Binder design against a TlpA family protein from Rhodanobacter

The surface this binder covers, on a TlpA disulfide reductase family protein from Rhodanobacter, combines a largely hydrophobic patch on two helices with loops carrying an exposed tryptophan and several polar side chains. The binder is a 70-residue minibinder. All structures and outcomes here are computed, and none comes from a binding measurement.

Target sequence: MLAAAVGGYVQHRLQNVTAAPDDSVMASSVIGQPLPALSLPDLDGKLHRLSDYRGHRVLINFWASWCLPCLQEMPALVKVQQNFGDHGPIVVGIAMDEPVHVRAFLAVHPVNYPILVGKRDAPSTSLILGNRRQNLPYSVLVGDDGRILATHEGAMTLEQMASWLSP

Starting binder: SVDEFLAIFLVFLPIKRRELRDVLRNDPGSAKGKADIRMLRKEIADIEAGIRQLLPERRRERRANGLPPD

Here is the predicted structure of the unmutated complex.
Amino acid sequence: MLAAAVGGYVQHRLQNVTAAPDDSVMASSVIGQPLPALSLPDLDGKLHRLSDYRGHRVLINFWASWCLPCLQEMPALVKVQQNFGDHGPIVVGIAMDEPVHVRAFLAVHPVNYPILVGKRDAPSTSLILGNRRQNLPYSVLVGDDGRILATHEGAMTLEQMASWLSP
Amino acid sequence: SVDEFLAIFLVFLPIKRRELRDVLRNDPGSAKGKADIRMLRKEIADIEAGIRQLLPERRRERRANGLPPD
């Protein structure tokens, strides 16, 4: 009994070390977990709880106005949000950026989904949701029960976004 | 558009560079200062990469429309 338990522990530890853990292993550590209790301000400074989106399948999009691939994917996010009604899936943008820069960008390029402001200080909001490399764009799929279902590093196509938001 | 994104990046780049210089002068050694330096260097690099991608796209679009490259 003790020898079997030790052998299983060592084998598990060696598999993680010798397999050279990658970001998919680290990202999977948040998958299946409930979305952390986070309150983030909108651009008017009003606080919103992420748990307020329970009941909706949610695509959380981490972005910034200095992030060219983030900006290039935003029309697809607007398009995918446009396909759902008020009770369907929701895109939520979390800007990892100064509010003044976010306001300046959105004044020219408005979106049709909520924009919240994330914390950039350690630990950053995106890091808390599994963005270990802290690269943008970064996306998180949250089920209607508030659990993280998937994460994605880098830009998503419209087809990938639609696949995520179709149960 | 290419022109709009480029204009935004050309405004933000000197602002971010000034912020980096300020942290390097005032608070380079604290845990927060070190984190801010890493963040700002990454943001600056991303803006610079964005400009490098956007400039040839702008030249191509202007040539297709019969405009000078600048």

Residues named here with numbers of 65 or above belong to the target, and the rest to the binder. At the start, the binder's first helix lays Phe5, Ile8, Phe9 and Phe12 across a surface that includes Leu68, Leu71, His101 and Phe105. Its second helix runs past Arg120, Trp66 and Leu68. Each variant is made from, and compared with, the best design so far, initially the starting binder.

Suppose someone swapped in I8L+E43L. Would that be an upgrade for binding? No, it is predicted to be a large downgrade. Ile8 rests against Phe105, while Glu43 lies on Trp66 and forms a salt bridge with Arg120, which leucine cannot do. The variant has no reliably modelled position on the target, so its contacts cannot be read.

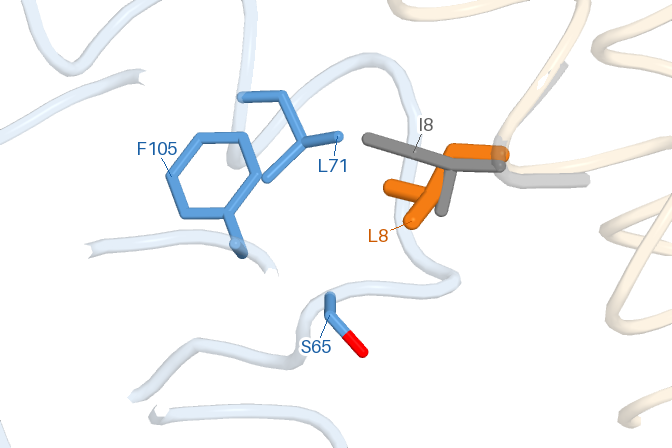
I8L near the target's Ser65, Leu71 and Phe105, with the old side chain gray, the new one orange and target residues blue. Each close-up shows one of several predicted models, with close polar atoms joined by dashes; some don't hold up in repeat predictions, and the text doesn't count them.

How would binding shift if the binder took on M39F+E43Y? It would likely weaken sharply. Met39 and Glu43 both meet Arg120 from the second helix. Two aromatic rings add bulk there and remove the negative charge, either of which might explain why no dependable binding arrangement emerges.

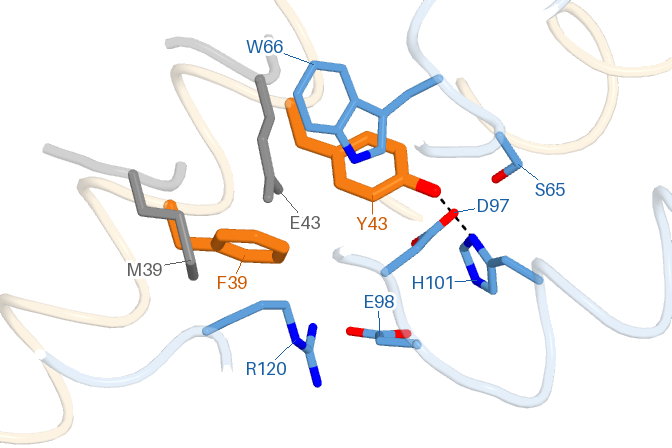
M39F+E43Y near the target's Trp66, Asp97 and Arg120.

What is the effect of F12N+M39Y on binding? Very unfavourable, by prediction. Phe12 covers Ser65 and His101, which the small, polar asparagine only grazes. Tyr39 merely brushes Arg120 and Gln134, and Glu43 loses its salt bridge. A new hydrogen bond from Lys42 to the Arg133 backbone apparently cannot compensate.

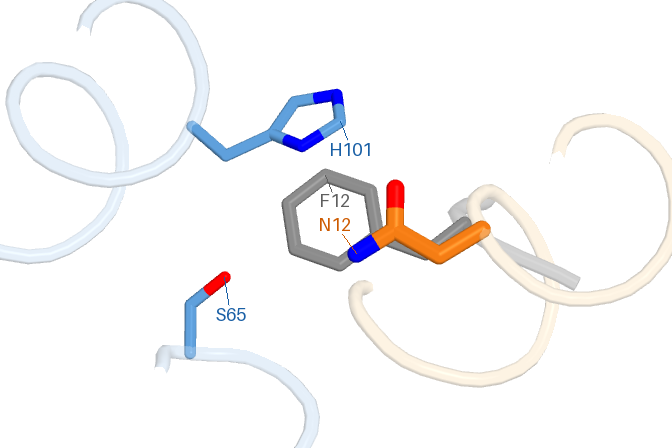
F12N beside the target's Ser65 and His101.

Would E4I+L54R be an upgrade? No, the prediction is a downgrade. Isoleucine keeps the contact with His109 but cannot make Glu4's hydrogen bond to it. Arg54 still reaches Leu68, though a charged side chain is plausibly a poorer neighbour for it than leucine.

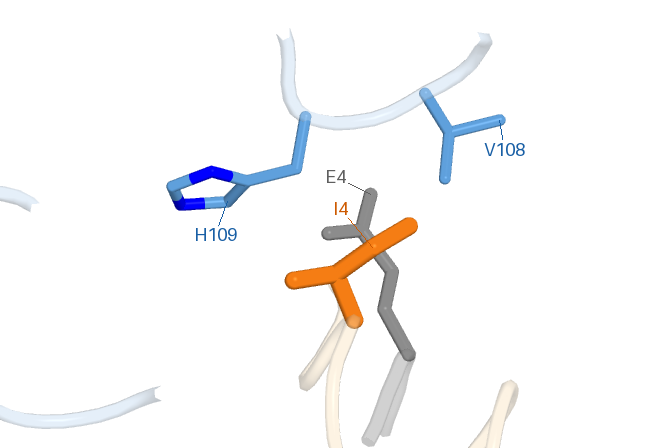
E4I beside the target's Val108 and His109.

How would binding respond to F12Y+E43L? It would probably weaken a great deal. Tyrosine adds a hydroxyl to the ring lying by Ser65 and His101, and leucine removes the charge paired with Arg120. The modelled placement is too uncertain to separate their effects.

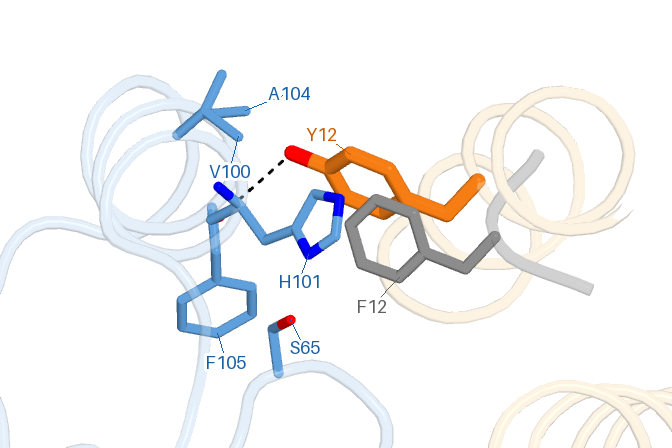
F12Y near the target's Ser65, His101 and Phe105.

Characterise the effect of F12Y+K16L. Unfavourable: predicted binding suffers badly. Tyr12 stays against His101 and forms hydrogen bonds with its backbone and with Ser65. Leu16 removes a positive charge from beside Arg120 and makes no lasting contact. Both look helpful on paper, but the binder shifts on the target, perhaps at a cost to the overall fit.

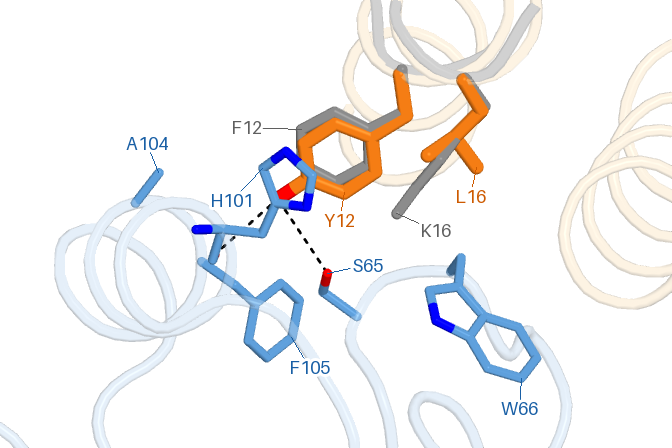
F12Y+K16L near the target's Ser65, Trp66 and His101, with the old binder overlaid on the new pose.

Suppose the binder carried F12L+L55R. Would that be an upgrade? Yes, a predicted upgrade, and this becomes the best design so far. Where phenylalanine meets Ser65 and His101, Leu12 nestles against Trp66 and His101, suggesting that a smaller hydrophobic side chain suits this space. Position 55 stays off the interface with either residue, although an indirect contribution is possible.

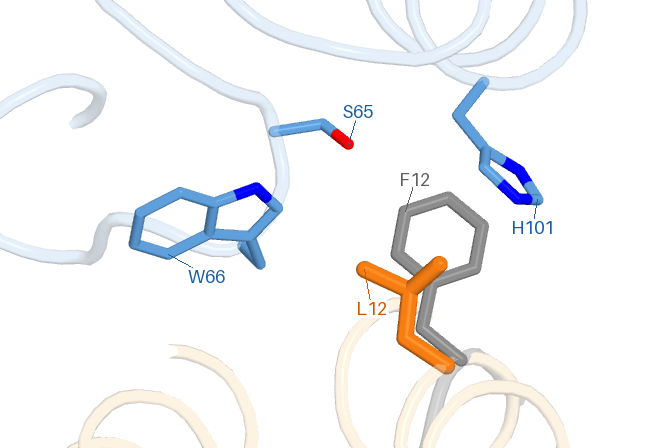
F12L among the target's Ser65, Trp66 and His101.

How would binding shift with E4F+G50F? It would probably not shift much, and the changes are not kept. Phe4 extends Glu4's His109 contact to Phe105 and Val108. Phe50 covers Cys67, Leu68 and Pro69, where glycine hardly reaches Leu68, but Gln53 loses its own Leu68 contact. Touching more surface does not necessarily improve a design.

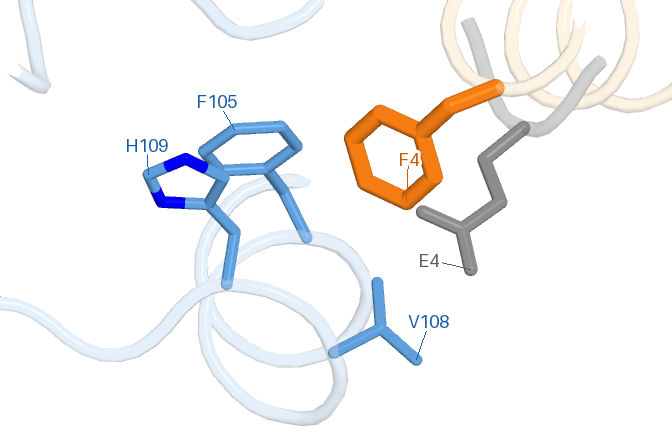
E4F beside the target's Phe105, Val108 and His109.

What does I47A+L54V do to binding? It is strongly unfavourable in the prediction. Both changes shorten hydrophobic side chains on the second helix. Alanine scarcely reaches Trp66, which Ile47 lies against, while Val54 still meets Leu68. Thinner cover over these hydrophobic residues is a reasonable explanation.

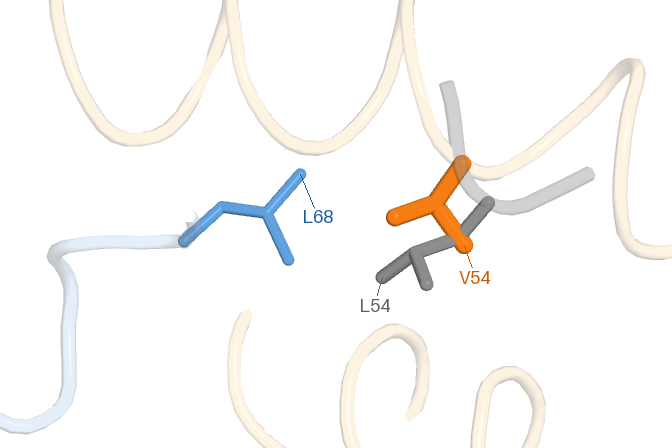
L54V beside the target's Leu68.

Would swapping in Q53Y+L54E be an upgrade? No, a large downgrade is expected. Both positions touch Leu68 before and after, so the contacts alone do not explain it. Placing a carboxylate against that leucine may be costly, as may the bulk of tyrosine.

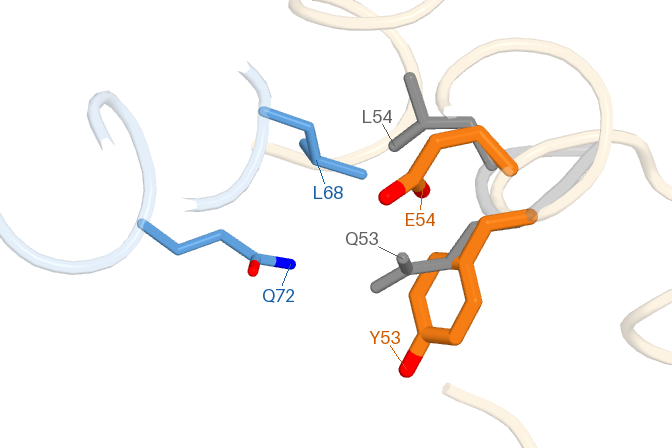
Q53Y+L54E near the target's Leu68 and Gln72.

How would binding change with K32E+E43K? It would likely fall steeply. Position 32 has no consistent target contact either way. Lys43 still lies along Trp66, but a positive charge replaces Arg120's salt-bridge partner, a likely source of trouble. Leu12 also loses touch with His101.

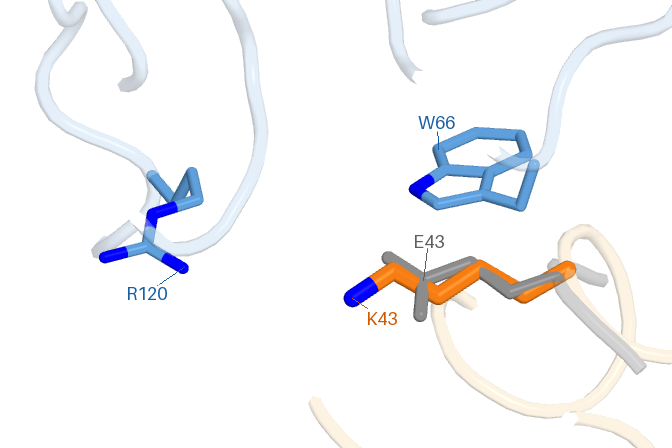
E43K beside the target's Trp66 and Arg120.

Characterise the effect of I8A+Q53V. Unfavourable: modelled binding suffers. Alanine is too short to maintain Ile8's contact with Phe105, whereas valine preserves the one Gln53 makes with Leu68. The uncovered Phe105 is the more visible loss, though either change could contribute.

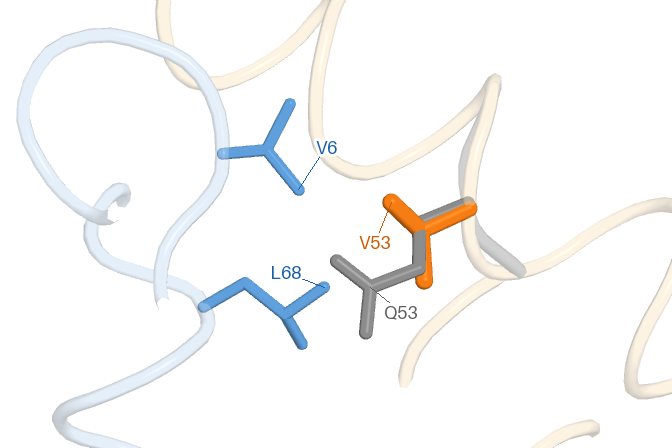
Q53V near the target's Leu68, with the old binder overlaid on the new pose.

Suppose someone introduced E19D+K34R. Is that an upgrade? Yes, according to the prediction, and both changes join F12L+L55R in the best design so far. Each preserves its charge, and neither position engages the target before or after. Ile15 gains a contact with His101, perhaps through a small adjustment of the first helix, but the cause of the gain is unclear.

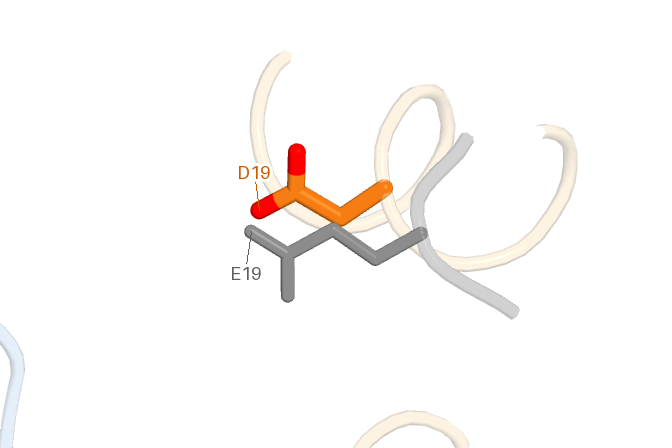
E19D, with no target residue close enough to be drawn.

How would binding shift if the binder took on K16R+E43G? It would probably weaken greatly. Arg16 retains a positive charge at a position near Arg120. Glycine removes the side chain serving both Trp66 and Arg120, and tends to destabilise helices. No trustworthy placement is found for this variant.

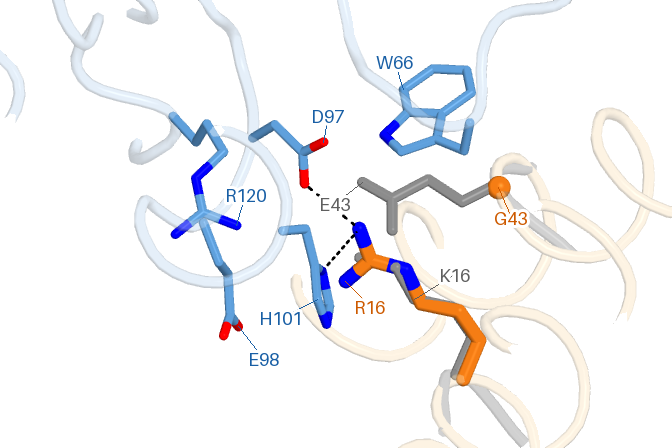
K16R+E43G near the target's Trp66, Glu98 and Arg120.

What is the effect of F5L+L12F? Highly unfavourable for predicted binding. Phe5 spans Leu71, Phe105 and His109, while leucine keeps only Leu71. The restored Phe12 meets Ser65 and Ala104, giving up Trp66 and His101. Phe9 also leaves Trp66, and Glu4 loses its hydrogen bond to His109. Lys16 trades its proximity to Arg120 for contact with His101, and Glu43 gains a hydrogen bond to Trp66, but these seem not to offset the poorer seating of the first helix.

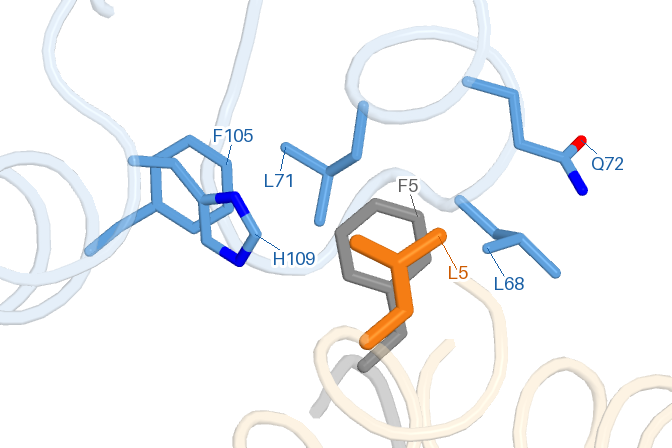
F5L among the target's Leu68, Leu71, Phe105 and His109.

Would I8T+I47M be an upgrade? No, it is a computed downgrade. The smaller, more polar threonine lets go of Phe105, as alanine does, while Met47 maintains the contact with Trp66. Lys42 settles against Asn135, but Leu12 slips off Trp66 and Ile15 off His101, suggesting a looser first helix.

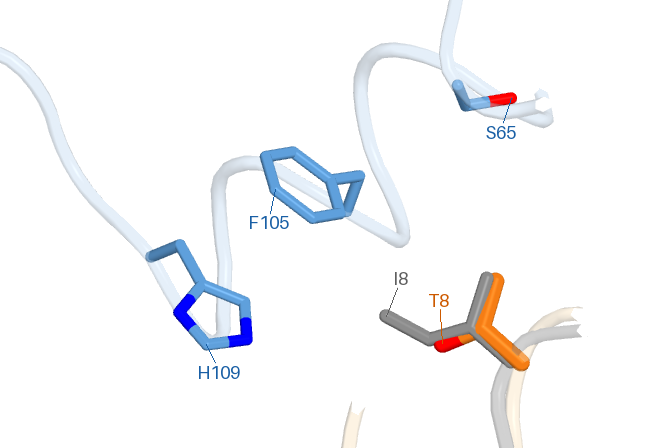
I8T near the target's Ser65, Phe105 and His109.

How would binding respond to E43N+I47V? It would likely weaken severely. Both new residues still touch Trp66, but neutral asparagine cannot form the salt bridge. Met39 and Lys16 no longer lie by Arg120, and Ile15 loses His101. Contact with the tryptophan appears insufficient to hold this region in place.

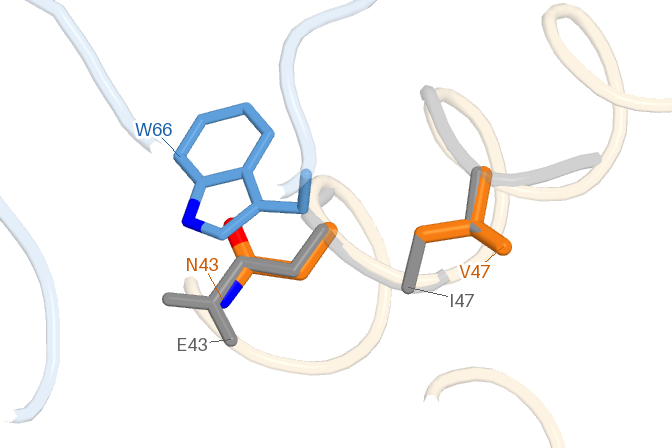
E43N+I47V beside the target's Trp66, with the old binder overlaid on the new pose.

Characterise the effect of E4G+E43Y. Unfavourable, with a large predicted loss. Glycine gives up Glu4's hydrogen bond and contact with His109. Tyr43 lies against Trp66 without replacing the salt bridge to Arg120, and Ile15 again comes away from His101. The missing salt bridge is a plausible cause, shared with the other variants at position 43.

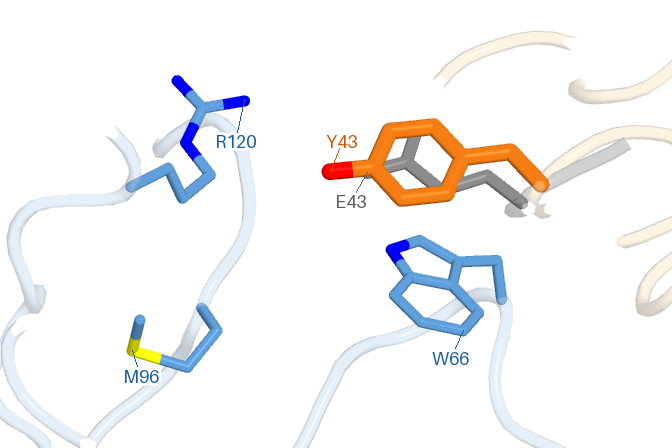
E43Y near the target's Trp66, Met96 and Arg120.

Suppose someone swapped in F9L+P56A. Would that be an upgrade? Yes, the prediction is an upgrade, and both changes are kept. Phe9 touches Trp66, Leu68 and Leu71, while Leu9 retains only Trp66. Lys42 gains contact with Asn135, and Glu4 loses its hold on His109. These contacts do not readily explain the gain. Position 56 is off the interface, but replacing proline may steady the second helix.

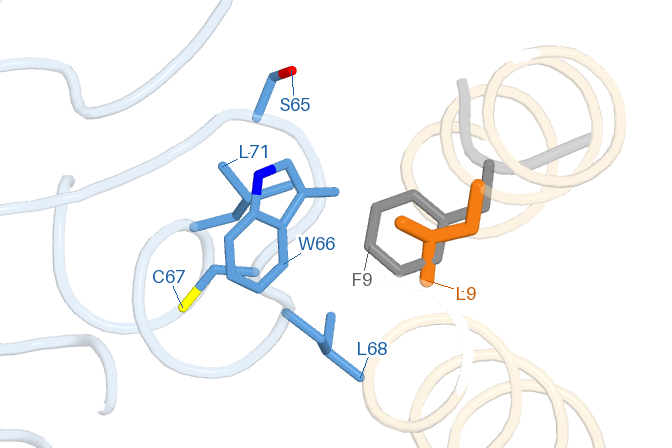
F9L among the target's Trp66, Leu68 and Leu71.

The best design overall carries F9L+F12L+E19D+K34R+L55R+P56A. It is predicted to bind far better than the starting binder, with a confidently modelled interface.

Final binder: SVDEFLAILLVLLPIKRRDLRDVLRNDPGSAKGRADIRMLRKEIADIEAGIRQLRAERRRERRANGLPPD

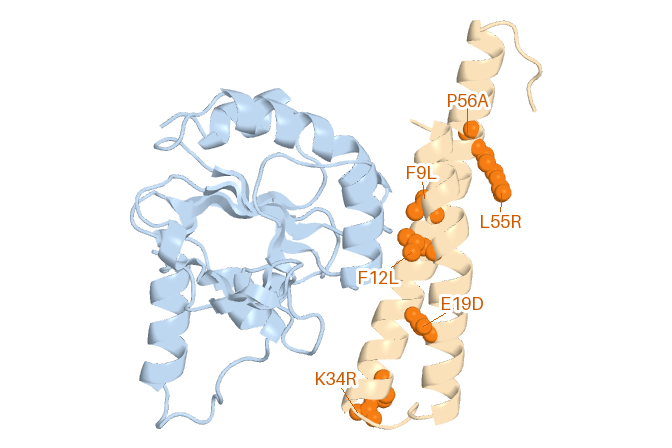
The final complex, with the target pale blue, the binder pale orange and the side chains that differ from the start as orange spheres.

The predictions favour a binder that covers the target's hydrophobic patch with well-fitted side chains, though the changes come in pairs and any single position's role is inferred. On the first helix, that means a large aromatic at position 5 for Leu68, Leu71, Gln72 and Phe105, and isoleucine at 8 to reach Phe105. Leucines at 9 and 12 sit against Trp66, with Leu12 and Ile15 covering His101. The hydrogen bond from Glu4 to His109 appears dispensable.

On the second helix, the most consistent preference is glutamate at 43, lying on Trp66 and pairing with Arg120: every variant that replaces it fares much worse in the predictions. Met39 also meets Arg120, Asp46 and a full-sized hydrophobic residue at 47 flank Trp66, and Gln53 and Leu54 cover Leu68. At the polar edge of the final model, Lys42 forms a hydrogen bond with Asn135 and Lys32 a salt bridge with Asp121.

The predictions argue against removing or reversing the charge at 43, shrinking 5, 8 or 47, placing aromatic or polar residues at 12, aromatics at 39, or charges at 54. They favour a snug hydrophobic fit around Trp66, Leu68 and Phe105, with an acidic partner for Arg120.